Substitutions in an antibody Fv modelled against an aspartyl protease

The starting design was an antibody Fv that sat on an aspartyl protease mainly through the three binding loops of its heavy chain. All structures here were computed, and the judgments of binding rest on those models rather than on measurement. Residues are numbered sequentially along each chain, not by an antibody scheme.

Target: MGHKIVKAKIAGKGEREVDLLIDTGSTYTWIDKAILQAIGVERKAKHKFKTIEGKIVERDIGEAKIKVENKETSTITVFAEPEDAKVLGVYALEGLMLEFDPASGKLKPSEIALAV

Starting design: VH: QVQLLESGGKLVKPGGSLRLSCAASGFDISFFGMIWIRQAPGKGLEWISYIRPPIDLKIYADSLMGRFTISRDNAKNSLYLQMNSLRTEDTAVYYCARDRLRGFPFFRSEDSVRHWGQGTLVTVSS VL: DIVMTQSPLSLPVTPGEPASISCRSSQSLLDFNGRNELEWYLQKPGQSPQLLIYLASFRASGVPDRFSGSGSGTDFTLKISRVEAEDAGVYYCMQDLRRPLTFGGGTKVEIK

Predicted structure:
Amino acid sequence: MGHKIVKAKIAGKGEREVDLLIDTGSTYTWIDKAILQAIGVERKAKHKFKTIEGKIVERDIGEAKIKVENKETSTITVFAEPEDAKVLGVYALEGLMLEFDPASGKLKPSEIALAV
Amino acid sequence: QVQLLESGGKLVKPGGSLRLSCAASGFDISFFGMIWIRQAPGKGLEWISYIRPPIDLKIYADSLMGRFTISRDNAKNSLYLQMNSLRTEDTAVYYCARDRLRGFPFFRSEDSVRHWGQGTLVTVSS
Amino acid sequence: DIVMTQSPLSLPVTPGEPASISCRSSQSLLDFNGRNELEWYLQKPGQSPQLLIYLASFRASGVPDRFSGSGSGTDFTLKISRVEAEDAGVYYCMQDLRRPLTFGGGTKVEIK
Repeated sequence: MGHKIVKAKIAGKGEREVDLLIDTGSTYTWIDKAILQAIGVERKAKHKFKTIEGKIVERDIGEAKIKVENKETSTITVFAEPEDAKVLGVYALEGLMLEFDPASGKLKPSEIALAV
Repeated sequence: QVQLLESGGKLVKPGGSLRLSCAASGFDISFFGMIWIRQAPGKGLEWISYIRPPIDLKIYADSLMGRFTISRDNAKNSLYLQMNSLRTEDTAVYYCARDRLRGFPFFRSEDSVRHWGQGTLVTVSS
Repeated sequence: DIVMTQSPLSLPVTPGEPASISCRSSQSLLDFNGRNELEWYLQKPGQSPQLLIYLASFRASGVPDRFSGSGSGTDFTLKISRVEAEDAGVYYCMQDLRRPLTFGGGTKVEIK
């Protein structure tokens, strides 16, 4: 099974382009902590996560703007350690009004009507 | 220690309005999706609305036909449901629930819709 | 919307005997990672629903091992190996693949 990588722009005080793996199994978007720090994204809270091995880890989370395929949203971001996967999560996909189509392996406009 | 407590349910006449509240404790509502689910007397569970952070994206069941509005107040750690143009078929116990938080990338475990309030009864009757 | 269909609607059971509840979805509940996004809940009289099974087959914390879930794709089963008096209530399946979340119609388990 192939993975799907998309280019995204992450913005705080500054802006950076990143490659993210689409992961509909992740609620939040995971961005390298060095990148988030460099563009001025603030650590707003900590949250505990379980790894695939079952280990509990704690990560800082914040809020940043993200742009994918000419769509933009604010979303929750996790300050990822270097060893963490860097992924575009469900909250970002919903905010961008996109959904992942597993049959085509591509992002498509969301069929669910959303209100802001 | 996660707790959700609904309030505001009461008897209302058809055509009336009512706002339900859900007070959250043990977690910060500003980082979680939140759900309203209802259950008419003697009937099954019906999902009715969802809101998620940070820009408060909202989704409603088609059956509501625009009569209900979900919202939240992060400073009060509370979720709301504004119900307008109430009909007798809106009579139900209304539950708030915390949406699942899928954990670390490519991993999911006990993170399901498992935190529910105890419900608040709305009765719509002449 | 994904339609969830449960059977039977009512299930009287003698204490100590097994029980089996079926749930069927109008679409496959397999997600991108090959996981079945199907949960089972028990609602006891006067209580809110409580999670029993998640991802079709995993018992939630604190749920006795007499409860088991199985199935994949569109067809799912909840089994209770030996029904006890405290198992009475209404059982619901729910899909968690897509929004809106949708529930089966419920199965009322009654102890004879």

In CDR-H1, heavy Phe31 lay against target Ala45, Ile61 and Ile76. CDR-H2 gathered around target Tyr91 and Glu94, where heavy Arg52 formed a salt bridge with the glutamate. CDR-H3 ran past target Asp23 to Tyr28 and set heavy Phe104, Pro105 and Phe106 on a surface that included target Trp30, Ala85 and Val87. Light Phe32 touched target Phe100. This design was the first template, meaning the best so far, on which each new design was built and against which it was compared.

The first design changed heavy Pro54 to Arg and heavy Arg100 to Asn, and was predicted to be far weaker than the template. Pro54 had fitted against target Glu63, Ser74 and Thr75, while Arg100 only grazed target Thr27. The variant could not be placed reliably, so its contacts were unknown. Trading a rigid ring for a long, flexible side chain may have unsettled CDR-H2.

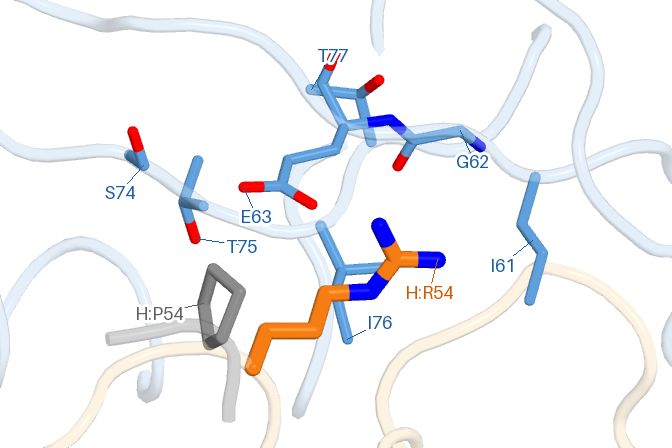
Heavy Pro54 to Arg, laid onto the template's pose near target Glu63, Ser74 and Thr75, with the old side chain gray, the new one orange and target residues blue. The close-ups each come from a single predicted structure, whose polar contacts are dashed; the text goes by what most predictions agree on, which may be fewer bonds.

With heavy Leu57 to Arg and heavy Pro105 to Val, the binder was expected to hold the target less tightly. Leu57 had rested on target Glu94 and Val116, but arginine formed no salt bridge with the glutamate and only skimmed target Gly95 and Val116. Val105 left proline's site on target Trp30, Ala85 and Val87 for target Ile52 and a backbone hydrogen bond with target Lys50, suggesting that CDR-H3 had shifted.

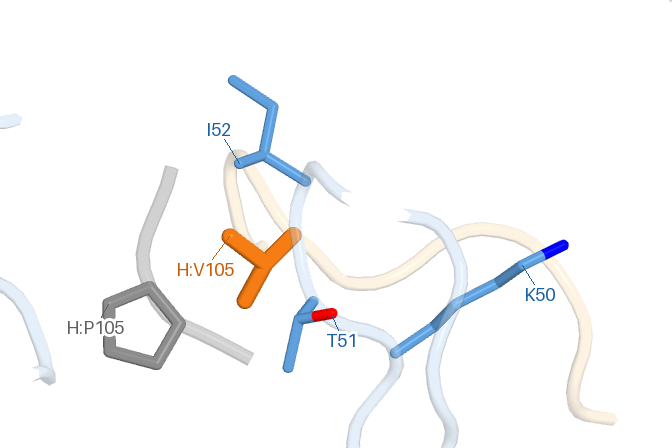
Heavy Pro105 to Val near target Lys50, Thr51 and Ile52, with the old binder laid onto the new pose.

Against the template, the design with heavy Phe31 to Ser and heavy Pro105 to Val lost on predicted affinity. Serine kept the backbone hydrogen bond to target Tyr28, but did not replace the ring's hydrophobic packing on target Ala45, Ile61 and Ile76. This time Val105 found no consistent partner. Either loss could have mattered.

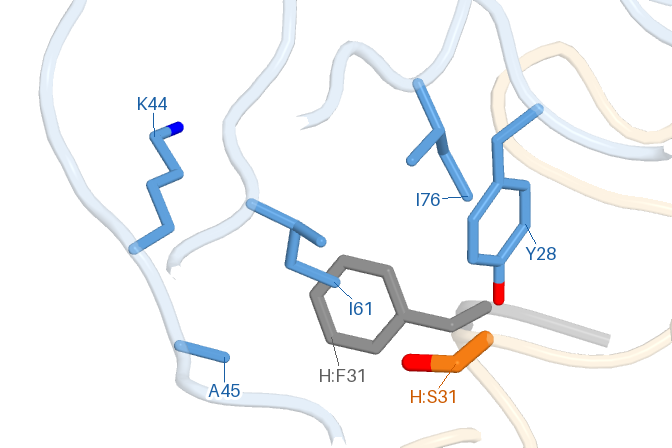
Heavy Phe31 to Ser beside target Tyr28, Ala45, Ile61 and Ile76.

Swapping heavy Leu101 to Pro and heavy Phe106 to Tyr left a much weaker binder in the prediction, with no trustworthy placement. Leu101 had nestled among target Thr27, Tyr28 and His47, and Phe106 had covered target Leu21, Asp23, Ala85 and Val87. Proline restricts the backbone and tyrosine adds a hydroxyl that needs a partner, so either might have disturbed the fit.

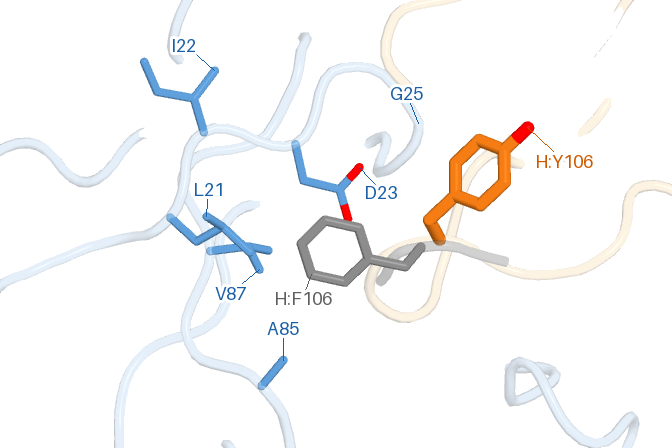
Heavy Phe106 to Tyr among target Leu21, Asp23, Ala85 and Val87.

Changing heavy Pro53 to Asn and heavy Pro54 to Asn gave far weaker computed binding than the template. Pro53 had packed against target Ile76 and Tyr91, next to Pro54. No dependable pose emerged, perhaps because flexible, polar asparagines supplied neither the stiffness nor the nonpolar surface of the prolines.

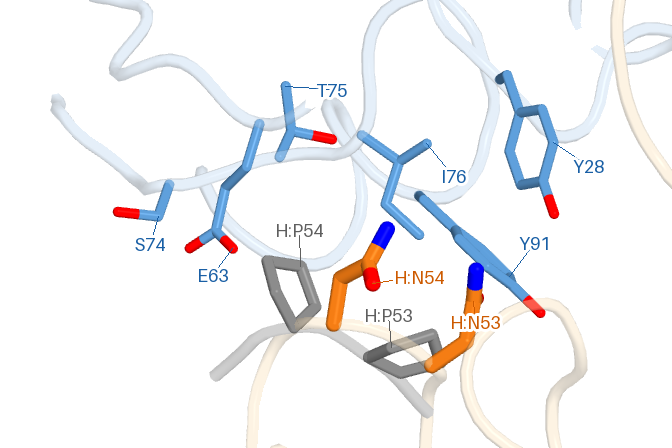
Heavy Pro53 to Asn and Pro54 to Asn, laid onto the template's pose near target Glu63, Ser74, Ile76 and Tyr91.

With heavy Ser30 to Leu and heavy Arg100 to Lys, the modelled binder appeared to hold on about as tightly. Both positions were peripheral: leucine lost serine's faint touch on target Ile76, and lysine brushed target Thr27 as arginine had. Elsewhere, heavy Glu110 gained a salt bridge with target Lys50, while heavy Arg102 lost its hydrogen bond to the backbone of target Thr24. The template stayed.

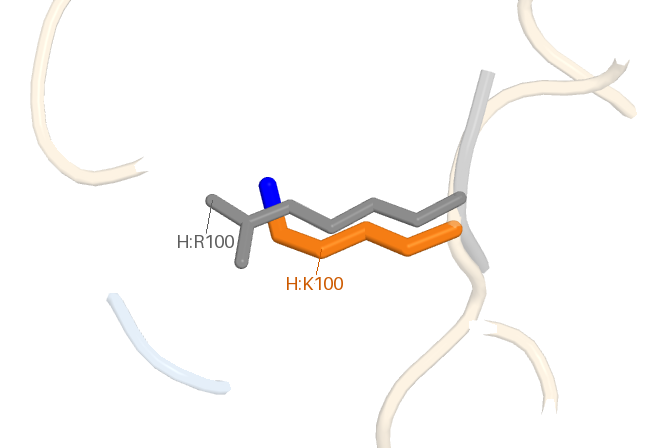
Heavy Arg100 to Lys, with no target residue close enough to be drawn.

The design with heavy Gly33 to Val and heavy Pro54 to Trp fell far behind on predicted affinity. The backbone of Gly33 had hydrogen-bonded to target Tyr91, a close approach that may leave little room for a side chain. Tryptophan was also much bulkier than the proline it replaced. Crowding was plausible, though the pose was too uncertain to show it.

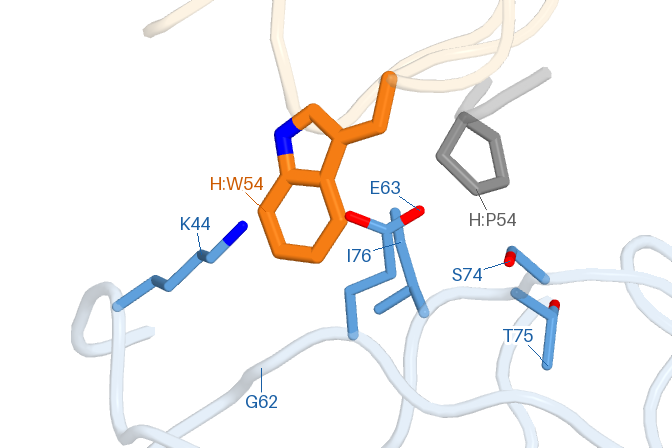
Heavy Pro54 to Trp beside target Glu63, Ser74, Thr75 and Ile76.

Introducing heavy Tyr50 to Asn and heavy Pro105 to Ile made the binder far weaker by prediction, and its position could not be settled. Tyr50 had hydrogen-bonded to target Glu94, which the shorter asparagine might not reach. Isoleucine, like valine before it, removed the ring that may have shaped the tip of CDR-H3.

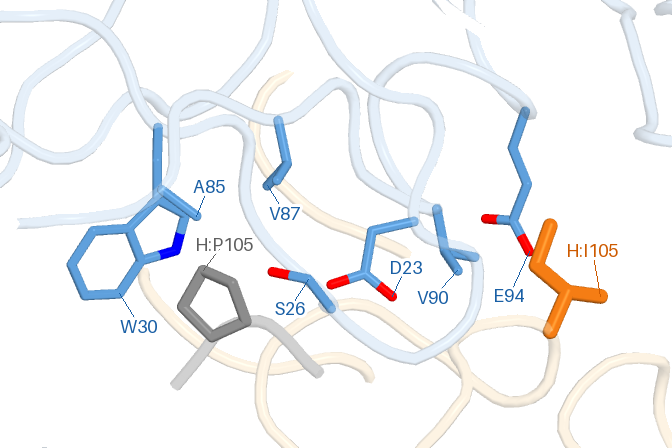
Heavy Pro105 to Ile, laid onto the template's pose near target Trp30, Ala85 and Val87.

Heavy Leu57 to His with heavy Phe107 to Tyr was predicted to be about equivalent to the template. Histidine leaned on target Leu114 instead of Glu94 and Val116. Phe107 had lain along target Lys50, Thr51 and Ile52, whereas tyrosine scarcely reached Lys50. The contacts did not explain why this cost so little. Neither substitution was kept.

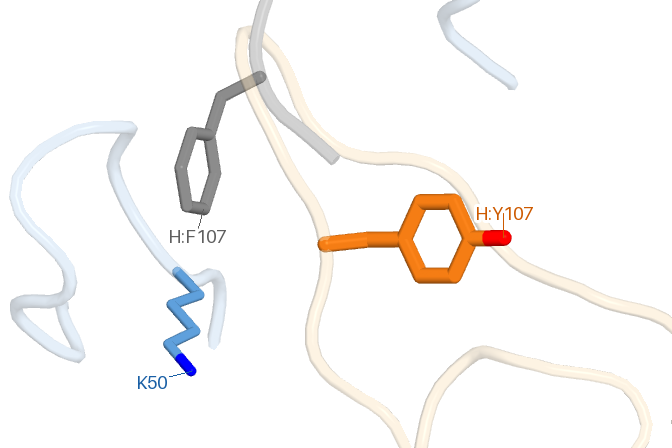
Heavy Phe107 to Tyr near target Lys50, with the old binder laid onto the new pose.

With heavy Lys58 to Asp and heavy Arg102 to Ile, the binder was expected to bind far less tightly, and no credible pose was found. Lys58 had made a backbone hydrogen bond with target Ala115. Arg102 had followed target Thr24 to Thr27, hydrogen-bonding at both ends, and a branched hydrocarbon may have suited that polar stretch poorly.

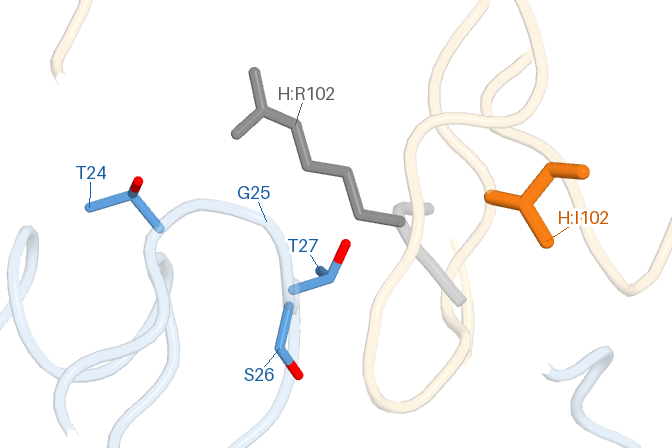
Heavy Arg102 to Ile beside target Thr24, Gly25, Ser26 and Thr27.

Against the template, the design with heavy Arg102 to Lys and heavy Phe104 to Asn won by a wide margin on predicted affinity. Lysine gave up the bond to target Thr24, but stayed on target Gly25 and added a backbone-to-backbone hydrogen bond with target Thr27. Asn104 still touched target Trp30, without phenylalanine's contacts with target Thr51, Val57 and Asp84. Between them, the backbone of heavy Gly103 gained a hydrogen bond to target Ser26. The smaller residues may have let the loop settle against the target, though neither could be credited alone. This design became the template.

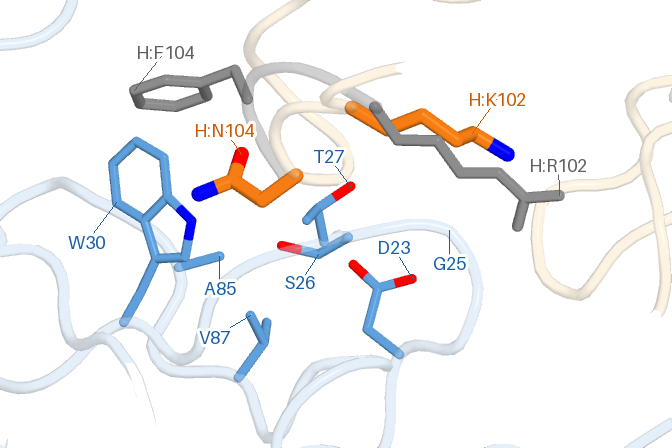
Heavy Arg102 to Lys and Phe104 to Asn near target Gly25, Ser26, Thr27 and Trp30.

Putting in heavy Pro53 to Val and heavy Leu101 to Tyr left a far weaker predicted binder than the new template. There was no reliable pose to inspect. Valine may have lacked the shape proline offered target Ile76 and Tyr91, or tyrosine may have been too large for leucine's place by target Tyr28 and His47.

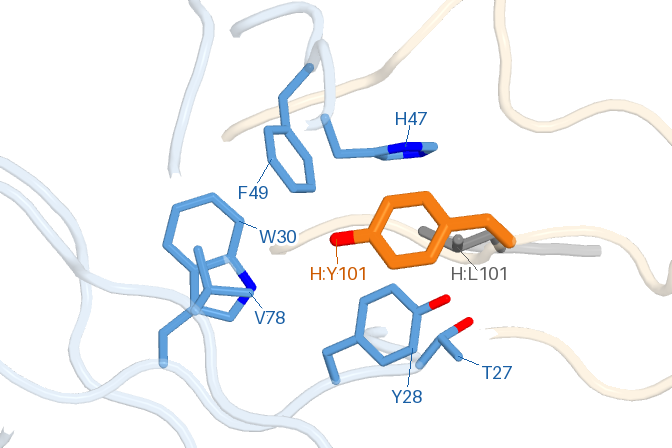
Heavy Leu101 to Tyr among target Thr27, Tyr28, His47 and Phe49.

Heavy Leu57 to Ile with heavy Asn104 to Ser came out weaker in the models. Isoleucine kept the contact with target Glu94, but lost the one leucine made with target Leu114 in this template. Serine still touched target Trp30, yet the bond from heavy Gly103 to target Ser26 disappeared, hinting that asparagine had helped support the local loop shape.

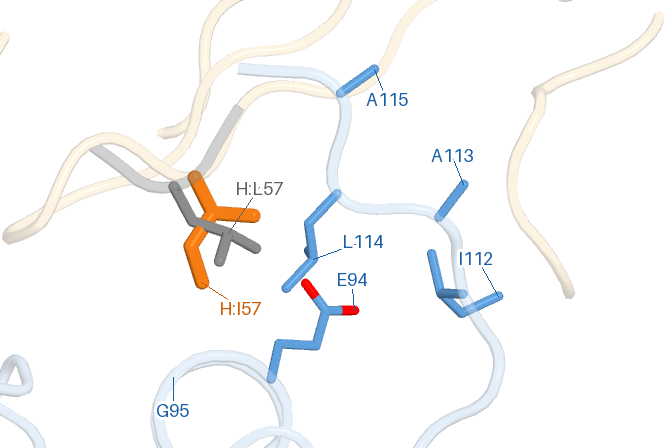
Heavy Leu57 to Ile near target Glu94 and Leu114.

With heavy Phe106 to Asn and heavy Arg108 to Ile, the binder was predicted to bind more tightly. In the template, Phe106 had packed on target Ala85 and shared a backbone hydrogen bond with target Ile52; asparagine instead hydrogen-bonded to the backbone of Ala85. Ile108 preserved arginine's backbone bond with target Lys50 while removing a positive charge near that lysine. Further along, heavy Glu110 gained a backbone bond with target Lys48, and heavy Asp111 a hydrogen bond to target His47. Closer pairing with this target strand may explain the gain. Both substitutions entered the template.

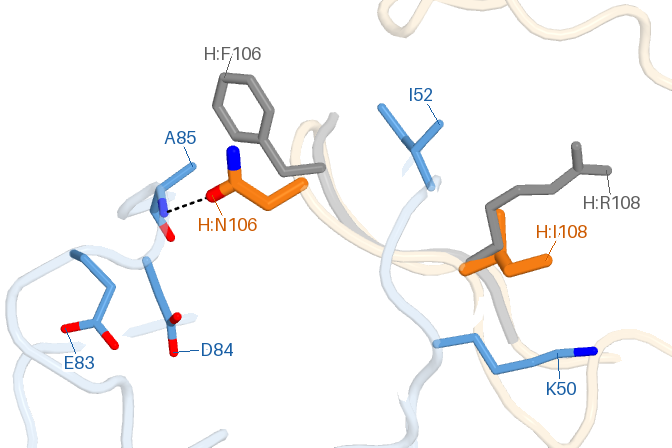
Heavy Phe106 to Asn and Arg108 to Ile near target Lys50, Ile52 and Ala85.

Against that template, the design with heavy Leu57 to Met and heavy Leu101 to Phe lost on computed affinity. Methionine touched target Leu114 as well as Glu94. Phe101 kept target Thr27 and Tyr28 but exchanged His47 for Phe49. Meanwhile, heavy Ser109 and Asp111 lost their hydrogen bonds to target His47, and heavy Glu110 its bond with target Lys48. The larger ring may have pushed this segment off the strand.

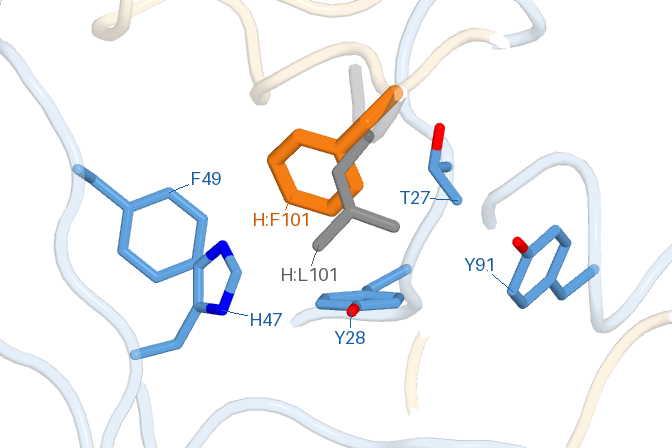
Heavy Leu101 to Phe among target Thr27, Tyr28, His47 and Phe49.

Swapping heavy Asn104 to Phe and heavy Ile108 to Leu left a weaker predicted binder. Leu108 retained the backbone bond with target Lys50. The restored phenylalanine lay on target Asp84 and Ala85 rather than Trp30, and heavy Pro105 came away from target Ala85 and Val87. As with serine at this position, the bond from heavy Gly103 to target Ser26 was lost, again suggesting that asparagine suited the loop.

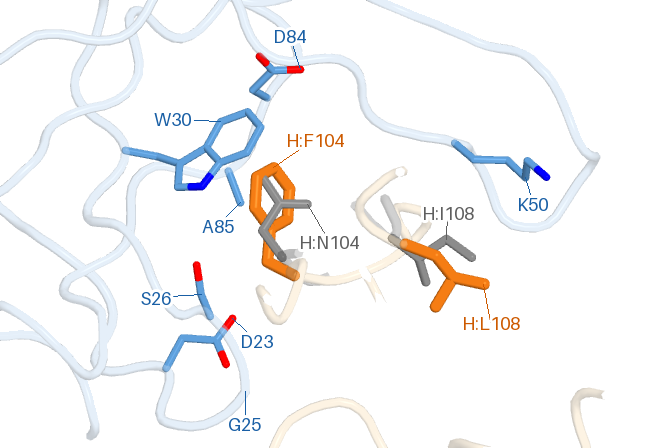
Heavy Asn104 to Phe and Ile108 to Leu near target Trp30, Lys50, Asp84 and Ala85.

The best design overall carried heavy Arg102 to Lys, Phe104 to Asn, Phe106 to Asn and Arg108 to Ile, all in CDR-H3. It was predicted to bind far more strongly than the starting design, with a confidently modelled interface.

Final design: VH: QVQLLESGGKLVKPGGSLRLSCAASGFDISFFGMIWIRQAPGKGLEWISYIRPPIDLKIYADSLMGRFTISRDNAKNSLYLQMNSLRTEDTAVYYCARDRLKGNPNFISEDSVRHWGQGTLVTVSS VL: DIVMTQSPLSLPVTPGEPASISCRSSQSLLDFNGRNELEWYLQKPGQSPQLLIYLASFRASGVPDRFSGSGSGTDFTLKISRVEAEDAGVYYCMQDLRRPLTFGGGTKVEIK

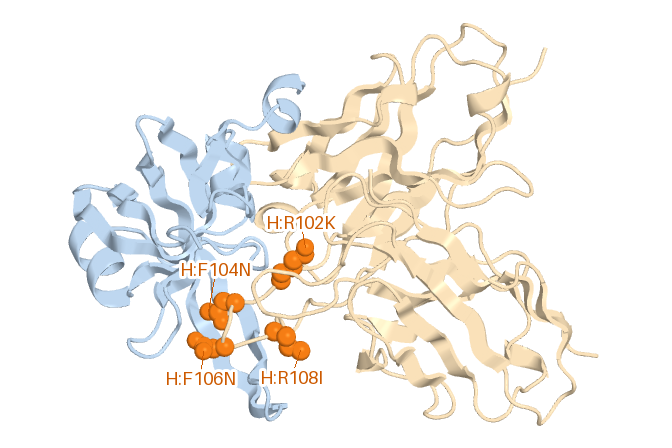
The whole final complex, with the target pale blue, the binder pale orange and the side chains that differ from the start as orange spheres.

For this target, the predictions favored a CDR-H3 rich in backbone hydrogen bonds: heavy Lys102 and Gly103 against target Thr27 and Ser26, and heavy Ile108 and Glu110 along target Lys50 and Lys48. They favored small, polar asparagines at heavy 104 and 106, leucine at heavy 101 and proline at heavy 105. An aromatic ring still had a place at heavy Phe107, which came to cover target Trp30, Val57 and Asp84, much of Phe104's original site.

Around that loop, the favored interface kept hydrophobic heavy Phe31 on target Ile61 and Ile76, and compact heavy Gly33, Pro53 and Pro54 by target Tyr91 and Ser74 to Ile76. Positively charged heavy Arg52 and light Arg99 paired with target Glu94, while light Phe32 and Asn33 met target Asp23 and its neighbors. Because substitutions came in pairs, individual effects remained inferences, but the predictions argued against replacing the prolines at heavy 53, 54 and 105, enlarging heavy Gly33 or Leu101, or returning a bulky ring to heavy 104.